User: How can a small helical binder cover exposed leucines while also accommodating the polar side chains nearby? That is the problem at this site on a spermidine/putrescine-binding periplasmic protein from Hyphomicrobiales.

Target: MVPEMSKMCGQPIRRQRLTCLLVGGVTLSAALALEGSLDRVQADSPTLTVENGTGMYADCLRTSFFEPFTKETGIRILTIPENADNSKFKLSVTTRHYTADVMGLGSAFAQPPNGPKYLEPIDYSIINKEDLIPDLAQTYAVALDNYAFTLAYNLQKTGGKIPAGWADFFDLEKFPGKRGVGDGPATILIMALLADGVAPQDIVPLDFARAFKKLDTIKKQLVFWETGAQLQDLLISGETPLTMAYANRVASARVDGKPVGQVWNGFIVSSDMRAVPKGDPNKATAMKYLAFVLSKKINGQQTNCIALGPANIHAEANPKWQDAYPVNHLNEPHVLLDTPQVAAWLGDYYNEMNSRYQQWKSK

Starting minibinder: MDYRKEFEKAFNNKDPREFLLKIYIYLADSAHLMQEFHDEDPGYYKAFMNLYNYLQELLVDEDHEPTEEELEKVEKLFDEYDGFF

Folding the sequences together gives this model.
Amino acid sequence: MVPEMSKMCGQPIRRQRLTCLLVGGVTLSAALALEGSLDRVQADSPTLTVENGTGMYADCLRTSFFEPFTKETGIRILTIPENADNSKFKLSVTTRHYTADVMGLGSAFAQPPNGPKYLEPIDYSIINKEDLIPDLAQTYAVALDNYAFTLAYNLQKTGGKIPAGWADFFDLEKFPGKRGVGDGPATILIMALLADGVAPQDIVPLDFARAFKKLDTIKKQLVFWETGAQLQDLLISGETPLTMAYANRVASARVDGKPVGQVWNGFIVSSDMRAVPKGDPNKATAMKYLAFVLSKKINGQQTNCIALGPANIHAEANPKWQDAYPVNHLNEPHVLLDTPQVAAWLGDYYNEMNSRYQQWKSK
Amino acid sequence: MDYRKEFEKAFNNKDPREFLLKIYIYLADSAHLMQEFHDEDPGYYKAFMNLYNYLQELLVDEDHEPTEEELEKVEKLFDEYDGFF
């Protein structure tokens, strides 16, 4: 319920009385009649608008990226809520109204035809591409950070045995008991294909029939987790002696002294991709921000408040979490979800993949 | 101002797409204020995001003309958002 607003314009902005809005001279209807008001109002100081979420990660980015950038450059960071819908880029370009200068995106959108049409080329003249994973430093988007899914194990529940990779995840004789997985069709299907011997470089096109046939062999043993806290509880309690897990959650449990570990053979990486909408008048500042936060010195600073993997392979990062950073395990077999080839395929087949997965899961 | 009359004008072929675009841009210009309300007033934050996201979905296809049902949904979402003023 919206509280009664007792004073004209003295209340929080959202709680202003209708009378205050009408007396203030500009109603929503009057604002809609002002054609020139579509342009973004510039502040007195240089400003960059960046998408950011809420909670611990968002607070961490504020202290680790935004505040240091402002201190270094004098450029003020404004944030807007995250929006998963890539139509924000299309609307920015078609309306020439740029709601944010740096935004997150689904990796498929960065590929043709959308990337060239709606995104600015990333400025690798100031962003050091040699410090980045090559397939994640793309023409129209760049990874800001990475997180991994690994095969985690509870050493007490496996009787001291350590699995060698995803094939063992499916071996109920060698490793009896239940299996924890996240409820994400791409990662589950990829895991199953890796377990069935598909090489990481051949993972797309995903062979749905082969993946589901493999999953059927352990379907009754699957326990689906929805949150990092749930997966951690399943792993630590040993309810799921083998668990597909976020690598940082396993590392956190190990630091807390729990008898758990993880196997990097066949790990799956998801990346938080960033882009700049095409034609943005503030694009030079946006690229300066990306250069700053992807630098060796800055990119790993968020690891001091959240154990999320840097995108910079030489990042100065908190050594407490070094085992959890995907960039430290790239010599192991792995799948990067956000490379041009994998992302494009997953984007094209997303609806079919989801439909087949839900049908399989319901049976 | 009676925004319901503006919705009626938009529905009756008085530039419904341009009307919705003006609402979207107004909300977009306010979006940086919403970060402060996520924890302090989650109902307000949610109402803003519901309206903002739905408008974005409707407007992304430049050739899409809003249907009567879509305009009614926007009006409902706008009523929910406006109820916080």

Model: It has to bury nonpolar surface without leaving polar groups cut off from water or hydrogen-bond partners. Every structure and binding outcome here is computed, and none is measured. Each variant is compared with the baseline, the best design up to that point.

User: What does I25M do in the binder's second helix?

Model: Predicted binding is essentially unchanged. Isoleucine rests against target H97, and methionine reaches target T95 as well, while binder E6 picks up target L32. The extra contact brings no clear benefit, so the starting design remains the baseline.

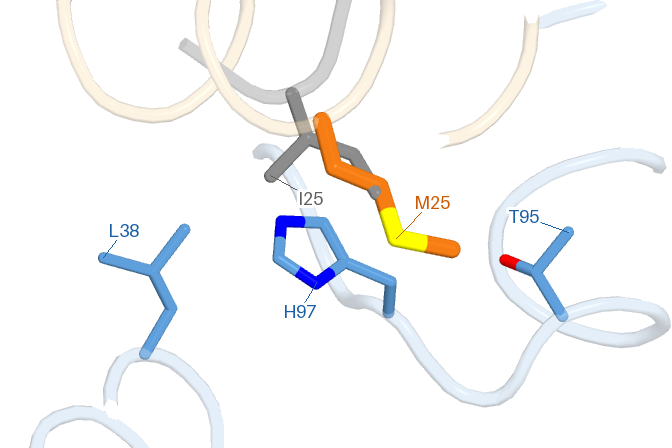
I25M near target L38, T95 and H97, with the old side chain gray, the new one orange and target residues blue. Each close-up shows one of several predicted models, with close polar atoms joined by dashes; the text goes by what most predictions agree on, which may be fewer bonds.

User: And V60W, in the third helix?

Model: Predicted affinity holds steady, and valine stays. Both side chains lie against target S87 and K90, so the much larger ring finds no new partner.

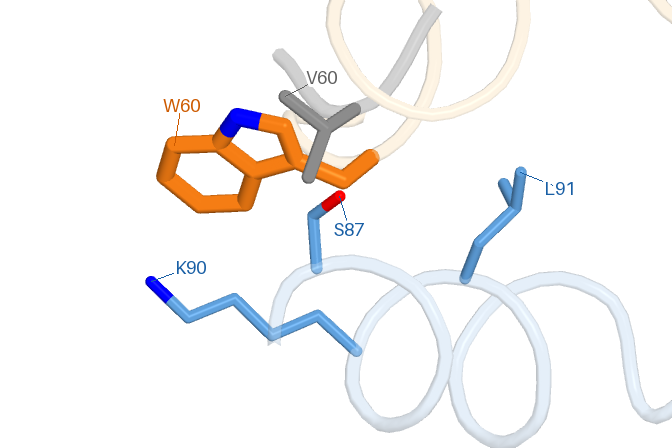
V60W beside target S87, K90 and L91.

User: What happens with K22W in the second helix?

Model: The edit is computed to be neutral and is dropped. Lysine grazes target L32, whereas tryptophan has no consistent contact. The binder shifts: its F11 meets target M8 and T19, and its I23 meets target L22, but its Y26 and F78 leave target L28. These gains and losses may cancel.

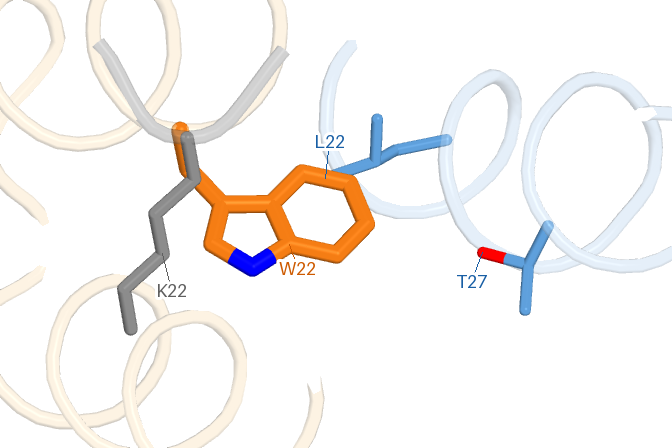
K22W with target L22 and T27, the old binder superimposed on the new pose.

User: What about I23F next door?

Model: This variant is expected to bind about as well as the baseline, which stays. Phenylalanine gives up isoleucine's contact with target L32, and the pose moves. Binder Q56, L59 and F78 stop packing against target S87, L91 and L28, respectively. The contacts do not explain why this costs so little.

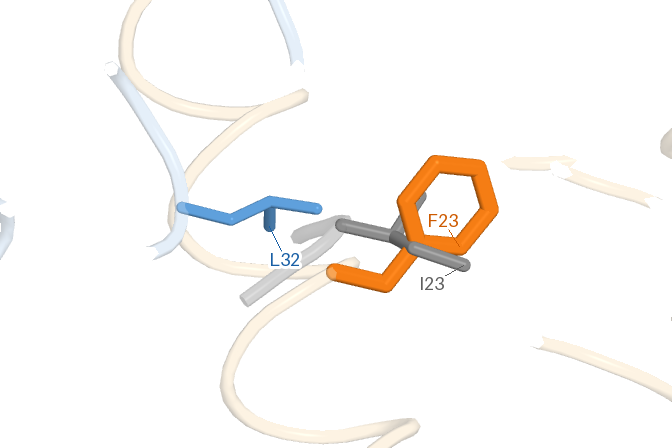
I23F beside target L32.

User: How does I25F fare?

Model: Predicted affinity increases greatly, and I25F enters the baseline. Phenylalanine touches target T95 in addition to H97, and binder F37 gains target L21. Methionine reaches the same T95 and H97 without benefit, so reach alone is not the explanation. A flat, rigid ring may fit better against the histidine ring and threonine methyl group than either aliphatic chain does.

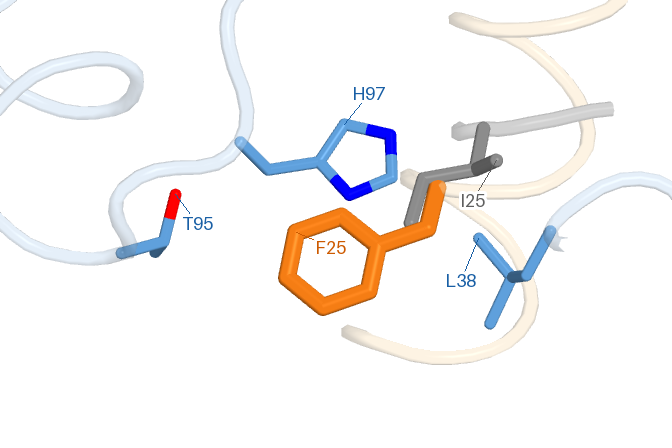
I25F with target L38, T95 and H97.

User: What does F84Y do in the fourth helix?

Model: It leaves predicted binding about the same and is not kept. Phenylalanine brushes target R14 and R17, and tyrosine is just as marginal against target R17 and L21. As the pose shifts, binder F37 trades target L21 for I13, and binder Q56 loses its hydrogen bond to target S87.

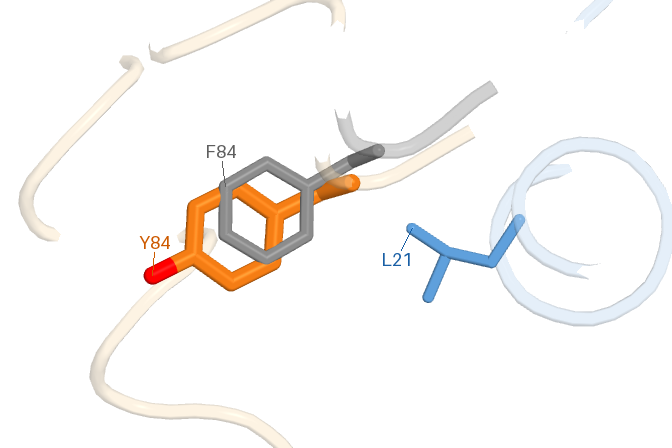
F84Y near target L21.

User: Suppose L27E in the second helix comes with G83K in the fourth?

Model: That variant is expected to be a far weaker binder, so both edits are discarded. In the baseline, binder L27 lightly touches target L28, and binder G83 has no lasting contact. The variant cannot be placed reliably on the target, leaving its contacts unknown. A charged glutamate may be costly in nonpolar surroundings, or may disturb the binder's fold, but neither edit is tested alone.

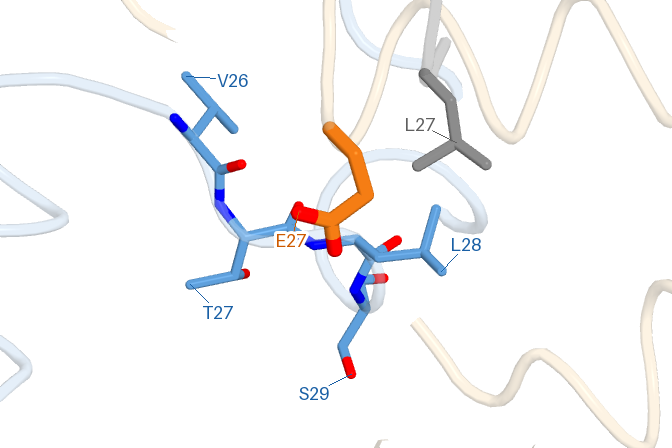
L27E overlaid on the earlier design's pose, with target V26, T27, L28 and S29.

User: And A28G together with Q35M, both in the second helix?

Model: Predicted binding is improved, and both join the baseline. Alanine sits against target T99, which glycine only skims. Glutamine hydrogen-bonds to target T79 and the backbone of N52 and G53; methionine gives up those bonds but still lies against target I80 and P81.

The pose also shifts. Binder K22 and F85 gain target L32 and L18, respectively, while binder F37 and Y81 leave target L21 and L28, and binder Q56 loses its hydrogen bond to target S87. Methionine may be cheaper to bury against isoleucine and proline than an amide is, but the credit belongs to the pair.

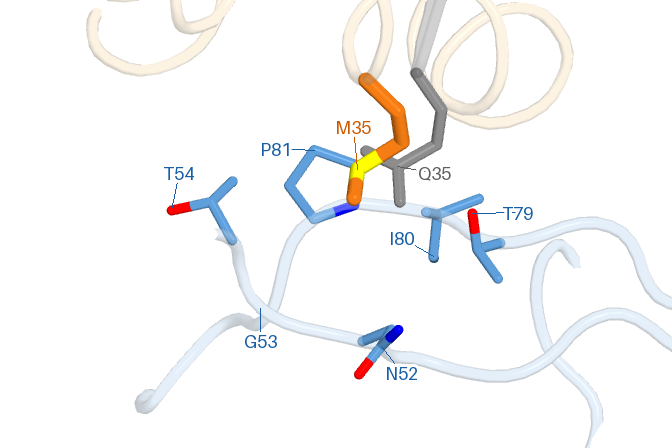
Q35M among target N52, G53, T54, T79, I80 and P81.

User: What comes of F84V?

Model: There is no real change in predicted affinity, so phenylalanine stays. Its faint contacts, now with target R14 and R15, disappear with valine. Binder M1 also leaves target S29, and binder F85 leaves target L18. With tyrosine neutral too, this position appears to contribute little.

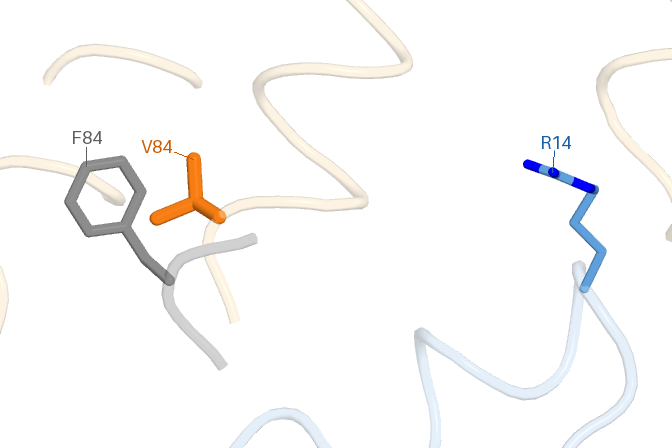
F84V near target R14.

User: How about I23T?

Model: Computed binding stays level, and the baseline stands. Isoleucine by now only grazes target L32, and the smaller, more polar threonine has no stable contact in a shifted pose. As with I23F, that contact seems dispensable.

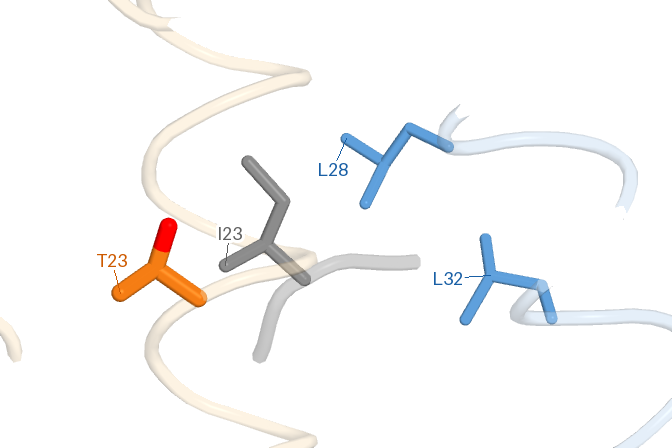
I23T with target L28 and L32.

User: What does H38S do in the second helix?

Model: The variant is expected to be neither stronger nor weaker, and histidine is retained. Its ring leans on target T54, which serine scarcely reaches, and binder M1 loses target S29. A large side chain seems unnecessary here.

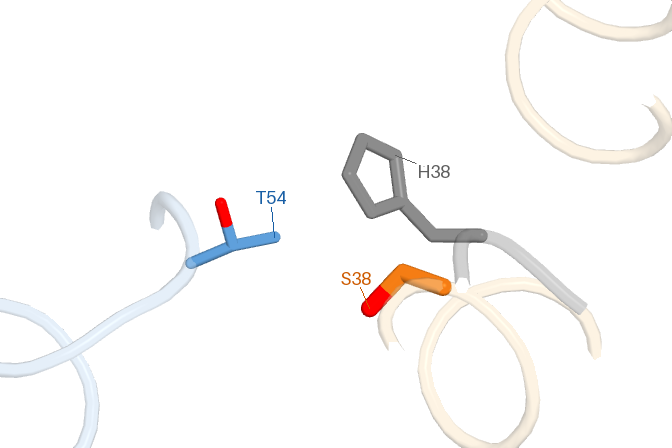
H38S beside target T54.

User: And D82M in the fourth helix?

Model: This edit is computed to be favorable and is carried forward. Aspartate has no steady partner on the target, whereas methionine settles against target L28. Binder M34 and F48 also gain target P81, and binder Y45 gains target T54. A flexible nonpolar chain plausibly covers leucine better than a carboxylate can, though the distant gains may matter too.

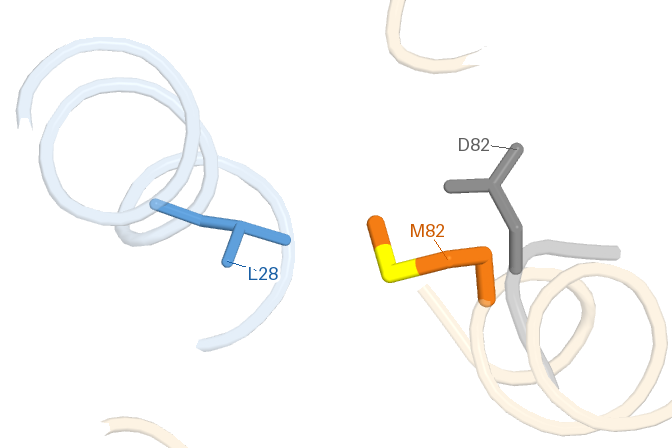
D82M beside target L28.

User: What about E40R in a loop, combined with Y44R in the third helix?

Model: Predicted affinity decreases, so neither is kept. Neither position consistently touches the target before or after. Yet the binder moves: its E6 and F19 leave target L32, and its D29 stops packing against target H97. Added positive charge or altered packing within the binder could be responsible, but the contacts do not reveal the cause or separate the edits.

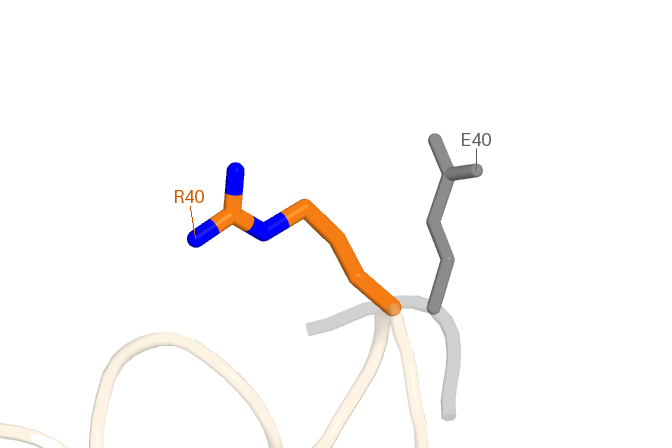
E40R with the old binder superimposed on the new pose and no target residue near enough to draw.

User: Which design is best overall?

Model: The one carrying I25F, A28G, Q35M and D82M. It is predicted to bind far better than the start, with a confidently modelled interface.

Final minibinder: MDYRKEFEKAFNNKDPREFLLKIYFYLGDSAHLMMEFHDEDPGYYKAFMNLYNYLQELLVDEDHEPTEEELEKVEKLFDEYMGFF

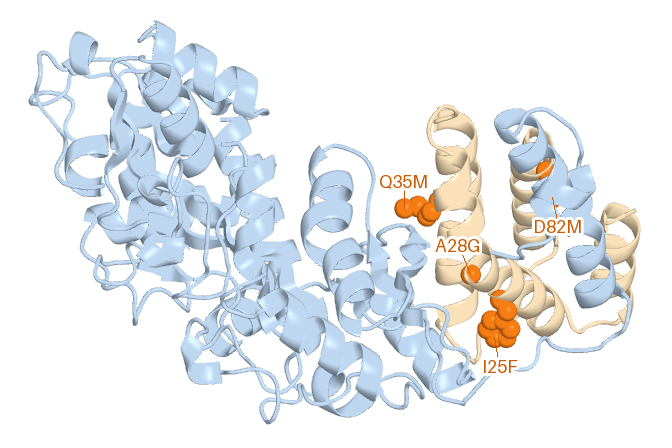
The whole final complex, with the target pale blue, the binder pale orange and side chains that differ from the start as orange spheres.

User: What does this target want from a binder?

Model: The predictions favor well-placed nonpolar side chains: an aromatic ring at binder position 25 against target T95 and H97, methionine at 82 against target L28, and methionine at 35 against target T79, I80 and P81, paired with glycine at binder position 28.

Around these, binder Y45, F48 and M49 cover target P81, binder Y24 and L59 cover target L91, and binder F19 covers target L32. Hydrogen bonds link binder D29 to target H97, and binder N53 and Q56 to target N83, although no edit tests these supporting residues.

Extra bulk at binder positions 22, 23 and 60 brings no predicted gain, and 38 and 84 tolerate smaller residues. The predictions disfavor the charge-introducing pairs L27E with G83K and E40R with Y44R, even though those positions have little or no direct contact with the target.